# Mutating a nanobody against the copper chaperone CopZ

The target is the copper chaperone CopZ from Picrophilus oshimae.

Target sequence: MTKMKVTLKVYGMTCDDCVLHVKKGLEQVGKNVKVSIDGNASLEIDDSIDPYKIPSLEVFSGRYKAQVREIKDE

Starting nanobody, numbered sequentially like the target: EVQLQASGGGLVQAGGSLRLSCAASRSIDSFLMMGWYRQAPGKQRELVASIISSGRARYPDSVKGRFAISRDNAENTVYLQMNSLKPEDTAVYYCNTLDLGVRQFWGQGTQVTVSS

Backbone model:
């Protein structure tokens, strides 16, 4: 089973509740989710998932926006 | 809501081929992935092919080189070409998608039976 590690920059997080919201959204699609208030985030996804669709997830359809920074095979 | 219509299953002798189709009720470019799973009696459902909008496909080793997934955006349909079929490929096959809310949608199963 192959996984990818995806690193994101997340905009629009202004408080710890915001960080938790984004983390919960990413946990729907991946594992080992890390989100920090400075906008750095990472997660592991199965290689069947389109990593370039992560910024299009519903959690990012409103006040939070994301950009893919790096994708690494593991 | 996404509706998936799977078809193409049947009975075939070992070494034969089948082509499965899965038509989606929405644009297949709007999904995180589309794929085919199979489940044999007493076993867990397993992924046998997936495809994303770039056309990149993934397969487990058990079917690699024998199965090919493809997509037709104009028809909102994905296909699974299954070649060199073995009795161990006997299962109910399900098409599946993951939308941008990370909700899963499943088609009805289609039985594939490979006789020796």
């Amino acid at each position: 089973m192959t996984k990818m590690k995806v690193t994101l920059k997340v905009y629009g997080m202004t408080c710890d509740d915001c960080v938790l919201h984004v983390k919960k959204g990413l946990e729907q699609v991946g594992k080992n989710v890390k989100v920090s208030i400075d906008g750095n985030a990472s997660l592991e996804i199965d290689d069947s998932i389109d990593p370039y669709k992560i910024p299009s997830l519903e959690v990012f359809s409103g006040r939070y926006k994301a950009q893919v920074r790096e994708i690494k095979d593991e | 809501e996404v509706q998936l219509q799977a078809s193409g299953g049947g009975l075939v002798q070992a070494g034969g081929s089948l082509r499965l189709s899965c038509a989606a009720s929405r644009s297949i470019d709007s999904f995180l992935m589309m794929g085919w799973y199979r489940q044999a009696p007493g076993k867990q459902r397993e992924l046998v092919a997936s495809i994303i909008s770039s056309g990149r496909a993934r397969y487990p080793d058990s079917v690699k080189g024998r199965f090919a997934i493809s997509r037709d955006n104009a028809e909102n349909t994905v296909y699974l070409q299954m070649n060199s079929l073995k009795p161990e490929d006997t299962a109910v096959y399900y098409c599946n998608t993951l939308d941008l809310g990370v909700r899963q949608f499943w088609g009805q199963g289609t039985q594939v039976t490979v006789s020796s």

None of these nanobodies has been made or tested, and every structure and binding effect is a prediction.

## CDR1 and the target's helical residues

Trial 1. Do L32I in CDR1 and G101K in CDR3 together improve the modelled fit with the target?

Result: Yes, predicted binding improves, and this variant becomes the template, the design on which further mutations are made. Binder I32 keeps the leucine's backbone hydrogen bond with target D50 and its packing against target K53 and L57. Binder G101 only grazes target Q28 and E58, whereas lysine lies against E58, a plausible match of opposite charges.

Nearby, binder M33 gains contact with target I49, binder S53 trades its hydrogen bond to target K53 for a backbone one to D50, and binder L100 loses contact with K53. Since the mutations arrive together, neither can take the credit alone.

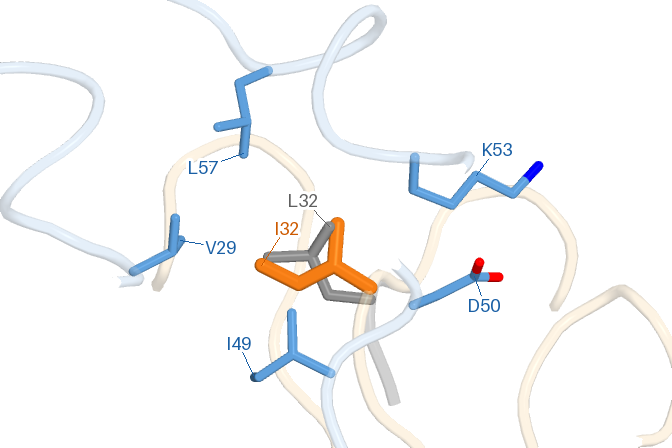
L32I near target V29, I49, D50, K53 and L57, with the old side chain in gray, the new one in orange and target residues in blue. Only one of the repeated predictions is pictured each time, with dashes for its possible hydrogen bonds; only those that persist from model to model count as bonds in the text.

Trial 2. Would the I32W variant, in CDR1, be expected to bind less well than the template?

Result: Yes, much weaker binding is predicted, and the template stays. Binder I32 fits against target K53 and L57 while its backbone pairs with D50. With tryptophan, the nanobody has no reliable placement on the target. The large indole ring may not fit where the two backbones must come so close.

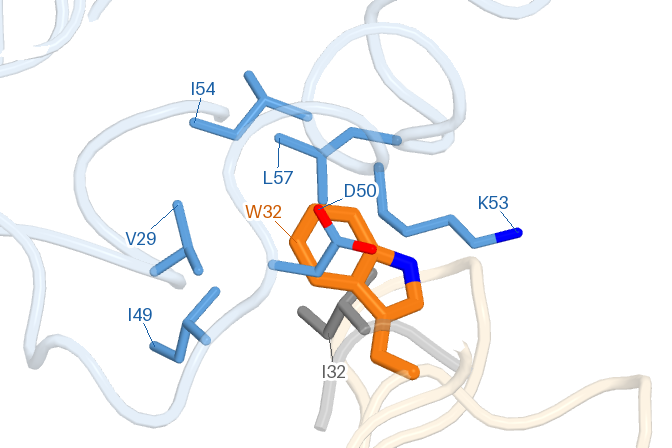
I32W with target V29, I49, D50, K53, I54 and L57.

## CDR2 and the target loop from D47 to D50

Trial 3. Should we expect R56Y in CDR2 to boost binding?

Result: No, expect a decline, so arginine stays. Binder R56 rests on target M4 and donates a hydrogen bond to the backbone of target D47. Tyrosine makes no lasting contact, and binder L47 also loses touch with target M1. A stiff ring probably cannot reproduce the reach of a long, flexible arginine.

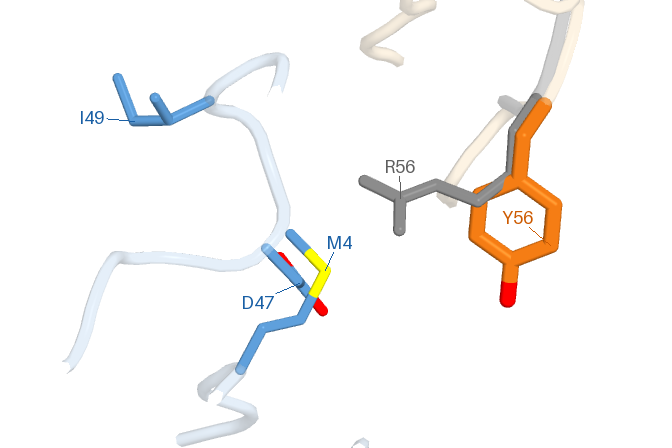
R56Y with target M4, D47 and I49.

Trial 4. Does I52T in CDR2 improve the modelled complementarity with the target?

Result: No, predicted binding worsens sharply, and the mutation is dropped. Isoleucine and threonine both sit against target D50, and the only contact lost is between binder R56 and target M4. That hardly accounts for so large a fall, though the smaller, more polar threonine may cover this part of the loop less well.

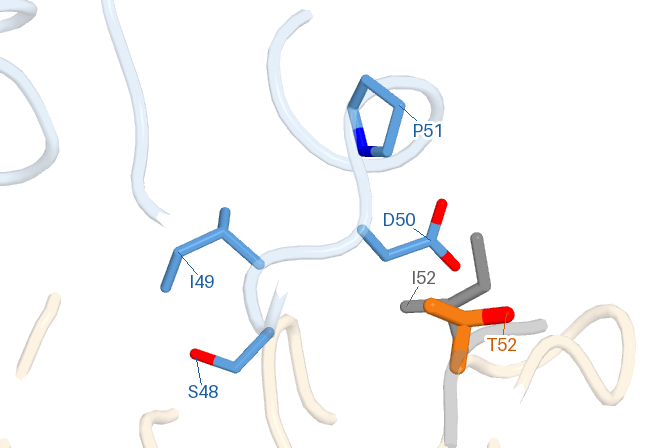
I52T with target S48, I49, D50 and P51.

Trial 5. Would a variant with I32L in CDR1 and S53K in CDR2 be expected to bind less well than the template?

Result: Yes, far weaker binding is expected, and neither mutation is kept. In the template, binder I32 and S53 both hydrogen-bond to target D50, the serine through backbone and side chain alike. The variant cannot be positioned with any certainty.

Leucine at 32 is compatible with the starting complex, so suspicion falls on the lysine, although it is not tried alone. It removes the serine hydroxyl and brings a positive charge near the target's own K53.

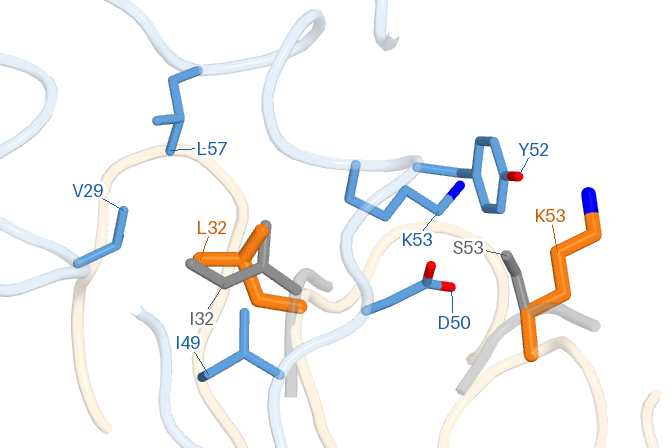
I32L and S53K with target V29, I49, D50, Y52, K53 and L57.

Trial 6. Should we expect R56H in CDR2 to strengthen binding?

Result: No, expect it to weaken, and the template is unchanged. Like tyrosine, histidine finds no stable partner, giving up arginine's contacts with target M4 and the D47 backbone. It can donate a hydrogen bond, but is probably too short to deliver one here.

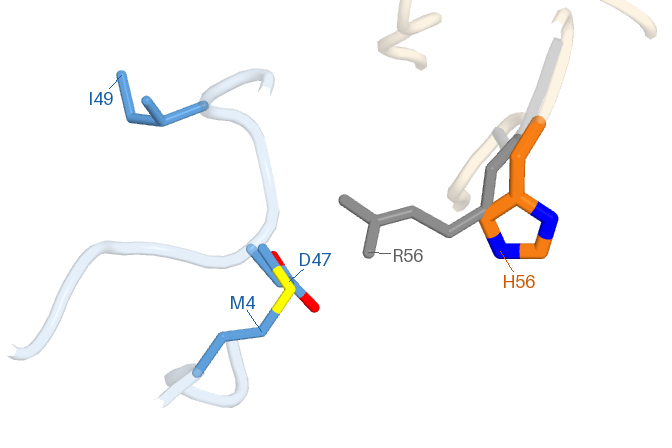
R56H with target M4, D47 and I49.

Trial 7. Do S53Y and R56F, both in CDR2, improve the modelled fit?

Result: No, predicted binding falls steeply, and both are discarded. Binder S53 bonds to target D50 and binder R56 to the D47 backbone, but with aromatic rings at both positions no dependable complex emerges. The other rings tried at 56 cost less on their own, which hints that crowding at 53 adds to the damage.

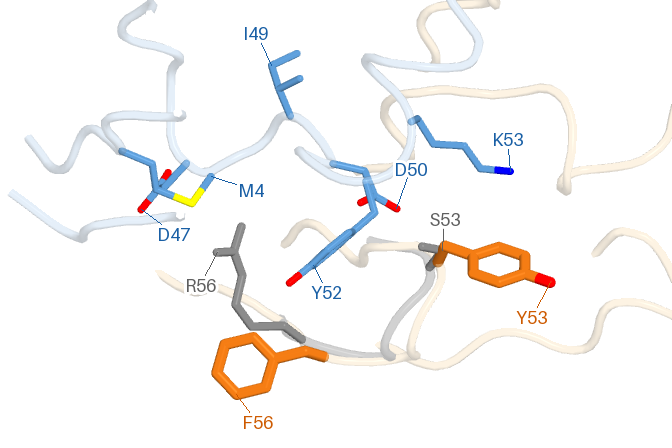
S53Y and R56F with target M4, D47, I49, D50, Y52 and K53.

## The charged contacts and their neighbors

Trial 8. Would a variant with D29E in CDR1 and K101T in CDR3 be expected to bind less well than the template?

Result: Yes, much weaker binding is predicted, so the template stands. Binder E29 keeps the aspartate's backbone hydrogen bond to target K53. Threonine at 101, however, only brushes target E58, where lysine lies against it, and the contact between binder L47 and target M1 disappears. Losing a long, positive side chain beside an acid is the likelier cause, but the pair does not isolate it.

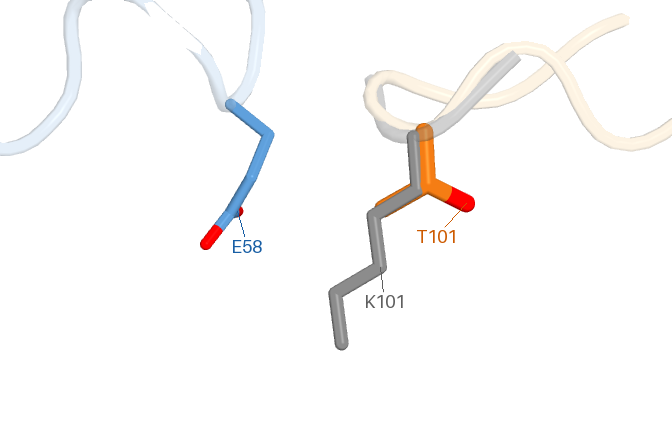
K101T with target E58.

Trial 9. Should we expect R58E in CDR2 to boost binding?

Result: No, expect a large decline, and arginine is retained. Binder R58 leans on target D47 and forms a salt bridge with it. With glutamate, the model settles on no trustworthy arrangement. Reversing the charge presumably turns an attraction into a repulsion.

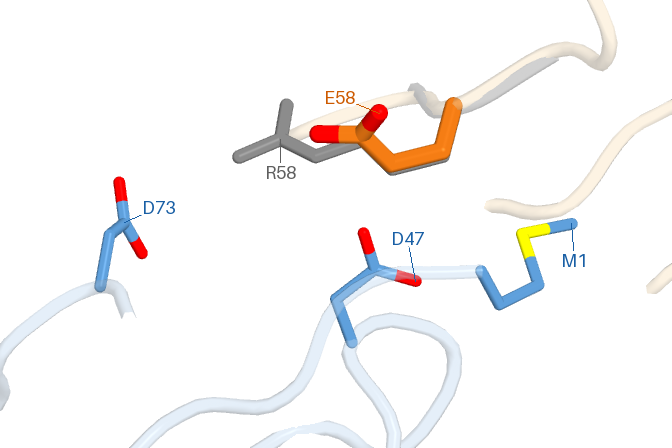
R58E, with the variant laid onto the template's pose, near target M1, D47 and D73.

Trial 10. Does I52F in CDR2 improve the modelled complementarity?

Result: No, predicted binding is about the same, and isoleucine stays. Where isoleucine meets only target D50, phenylalanine spreads over S48, I49, D50 and P51. Meanwhile binder R56 loses target M4 and binder L47 loses target M1. There is evidently room for a ring, but the gains and losses may cancel.

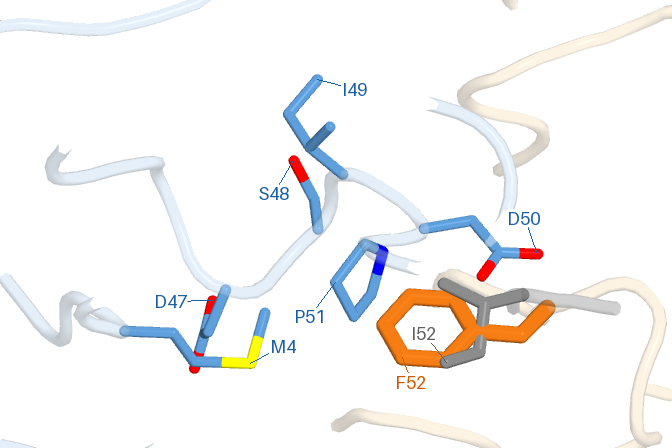
I52F with target M4, D47, S48, I49, D50 and P51.

## Around target S48, I49 and Y52

Trial 11. Would the L98I variant, in CDR3, be expected to bind less well than the template?

Result: No, better binding is predicted, and this variant becomes the template. Leucine and isoleucine both make only glancing contact with target I49, and binder L47 loses its contact with target M1. The contacts do not explain the gain. Isoleucine branches closer to the backbone and might steady CDR3, but that is conjecture.

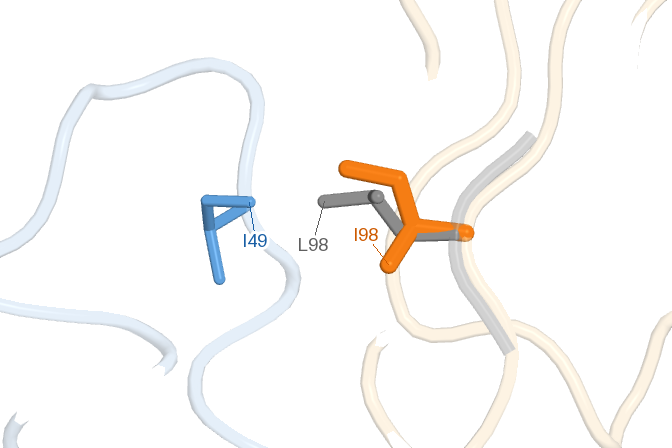
L98I with target I49.

Trial 12. Should we expect I32T in CDR1 to enhance binding?

Result: No, expect a steep decline, so isoleucine remains. In the current template, binder I32 nestles against target V29, K53 and L57 and pairs its backbone with D50. Threonine leaves the docking unresolved. It branches like isoleucine but is smaller and polar, so, taken with tryptophan, it suggests that this spot needs a hydrophobic side chain of medium size.

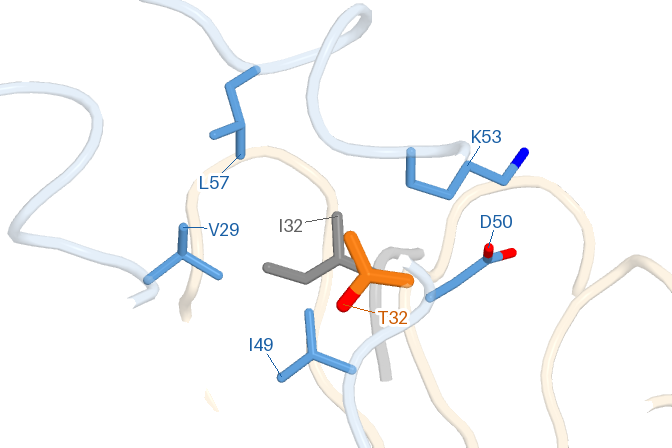
I32T with target V29, I49, D50, K53 and L57.

Trial 13. Does M33T in CDR1 improve the modelled fit?

Result: No, predicted binding becomes much worse, and methionine stays. Binder M33 lies across target S48 and I49. Threonine instead hydrogen-bonds to the S48 backbone, and binder R56 gains a bond to the I49 backbone. Yet binder I32 loses target L57, and binder S53 loses its backbone bond to target D50. The new hydrogen bonds apparently cannot make up for the lost nonpolar cover and the disturbed neighbors.

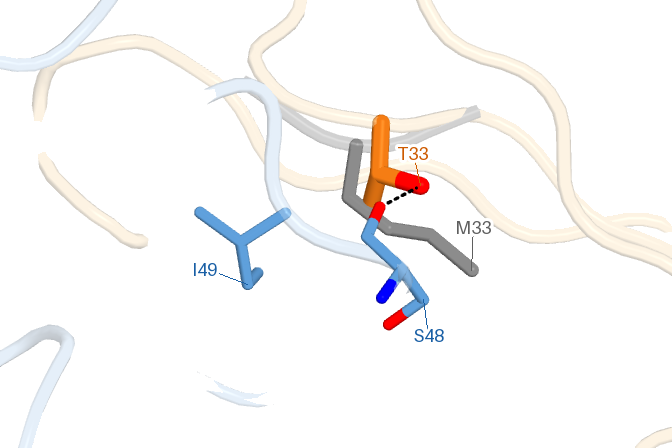
M33T with target S48 and I49.

Trial 14. Would the S54L variant, in CDR2, be expected to bind less well than the template?

Result: Yes, weaker binding is expected, and serine is kept. Binder S54 scarcely reaches target Y52, while leucine rests against it. Nothing in the contacts explains the decline, and it shows that an added contact need not improve a design.

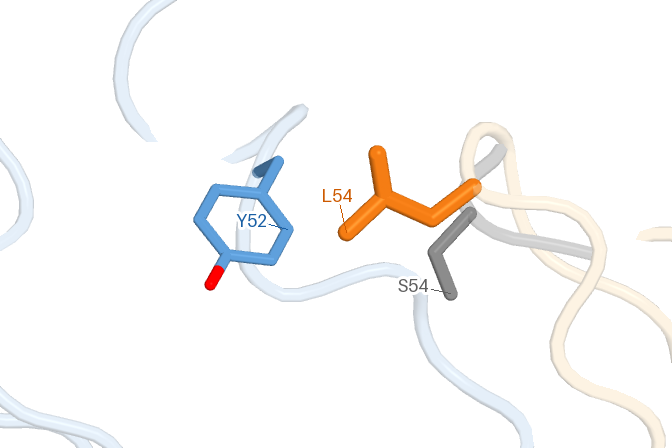
S54L with target Y52.

Trial 15. Should we expect F31Y in CDR1 together with S50G in CDR2 to boost binding?

Result: No, expect a large drop, and neither is carried forward. Binder F31 just skims target K53, and binder S50 sits against target S48. The variant has no convincing position on the target. Glycine removes a contacting side chain and may loosen CDR2, but the hydroxyl added at 31 could also be responsible.

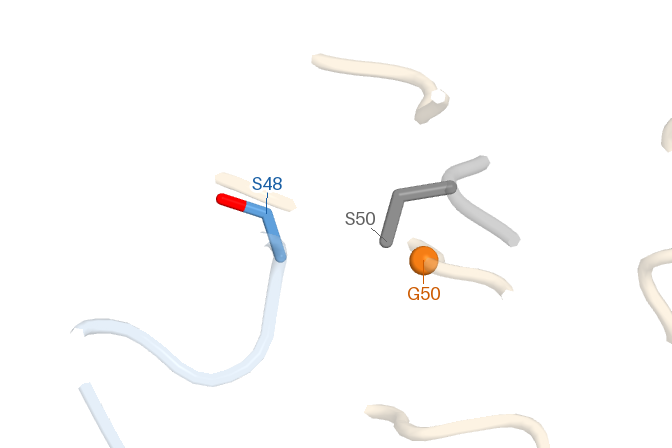
S50G with target S48.

## Across the three CDR loops

Trial 16. Does I52Y in CDR2 improve the modelled complementarity?

Result: Yes, predicted binding improves, and this variant becomes the template. Isoleucine touches only target D50, whereas tyrosine covers I49, D50 and P51 and hydrogen-bonds to the D47 backbone. Binder R56 gives up its own bond to that backbone and its contact with target M4.

Phenylalanine offers a similar ring without a predicted gain, so the hydroxyl probably makes the difference. Tyrosine appears to take over arginine's hydrogen bond while also covering the loop.

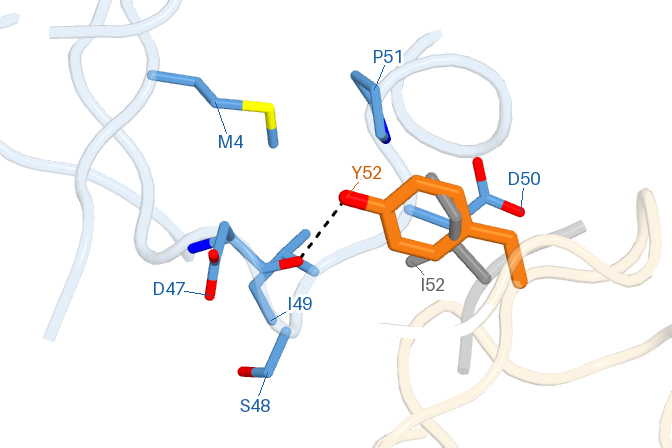
I52Y with target M4, D47, S48, I49, D50 and P51.

Trial 17. Would the V102L variant, in CDR3, be expected to bind less well than the template?

Result: No, comparable binding is predicted, and valine stays. Both side chains meet target Q28 and V29, and leucine also reaches L57. Binder I32, L47 and Y52 pick up contacts with target I54, M1 and D47, respectively. The site seems to accept either aliphatic residue without rewarding the extra contact.

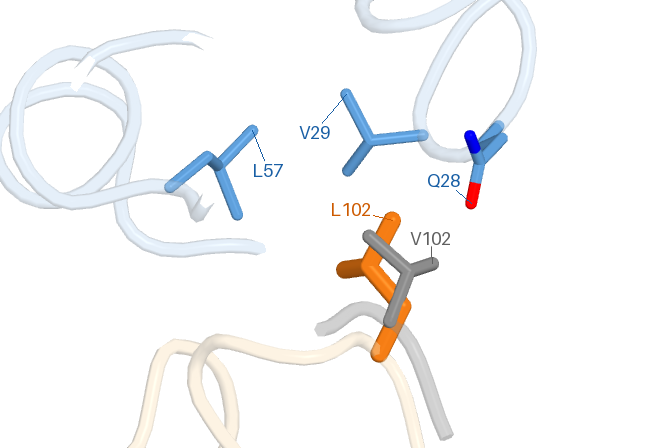
V102L with target Q28, V29 and L57.

Trial 18. Should we expect Y52E in CDR2 to boost binding?

Result: No, expect a severe decline, so tyrosine is retained. Glutamate still touches target D50, but loses tyrosine's contacts with I49 and P51 and its hydrogen bond to the D47 backbone. It also places a negative charge beside that of D50, which probably adds repulsion to the loss of packing.

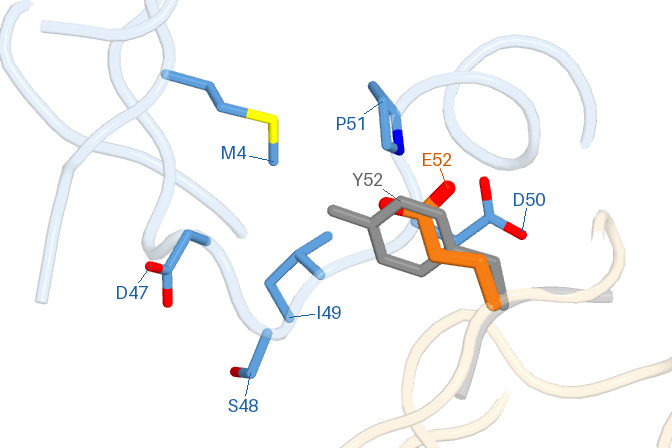
Y52E with target M4, D47, S48, I49, D50 and P51.

Trial 19. Does M33D in CDR1 improve the modelled fit?

Result: No, predicted binding is far worse, and the template stands. Methionine covers target S48 and I49, while aspartate yields no reliable complex. Like threonine, it is probably too short and polar for this surface, and it brings a negative charge toward an already acidic loop.

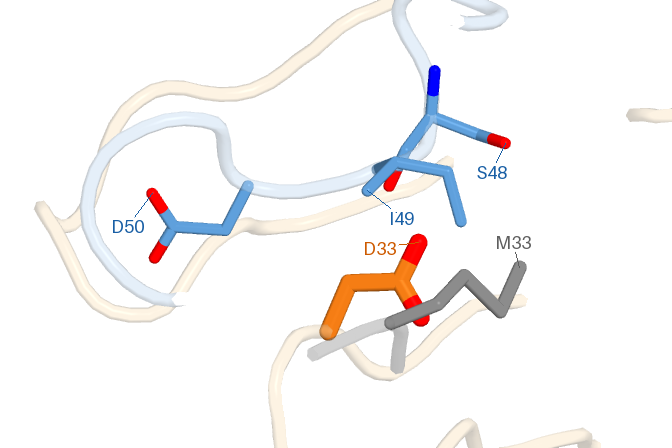
M33D, with the variant laid onto the template's pose, near target S48, I49 and D50.

## The whole interface

The best design is the one from trial 16, carrying L32I, I52Y, L98I and G101K. It is predicted to bind far better than the starting nanobody, and its interface is modelled with confidence.

Final sequence: EVQLQASGGGLVQAGGSLRLSCAASRSIDSFIMMGWYRQAPGKQRELVASIYSSGRARYPDSVKGRFAISRDNAENTVYLQMNSLKPEDTAVYYCNTIDLKVRQFWGQGTQVTVSS

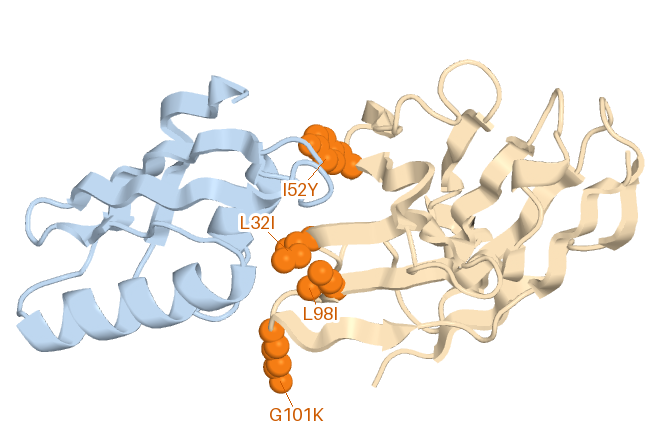
The whole final complex, with the target in pale blue, the binder in pale orange and the side chains that differ from the start as orange spheres.

What does CopZ want from a binder? The predictions favor close coverage of its loop from D47 to D50 and the adjoining helical residues. In CDR1, that means a medium aliphatic side chain such as isoleucine at 32, against target V29, I49, K53 and L57, and a long nonpolar methionine at 33, over target S48 and I49. Backbone hydrogen bonds link binder 29 to target K53 and binder 32 to target D50.

In CDR2, they favor tyrosine at 52, covering the loop and bonding to the D47 backbone, and arginine at 58 for the salt bridge with target D47. The serines at 50 and 53 meet target S48 and D50, respectively, and seem worth keeping, though each is changed only in a pair. Arginine is preferred to a ring at 56, at least before tyrosine arrives at 52.

In CDR3, they favor isoleucine at 98, for unclear reasons, and accept valine or leucine at 102, against target Q28 and V29. Binder L100 rests on target S56 and pairs its backbone with target E58. Lysine at 101 also meets E58, though its evidence comes only from paired mutations.

The predictions argue against acids facing the acidic loop at binder positions 33, 52 and 58, threonine at 32, 33 or 52, tryptophan at 32, leucine at 54 and, probably, large side chains at 53.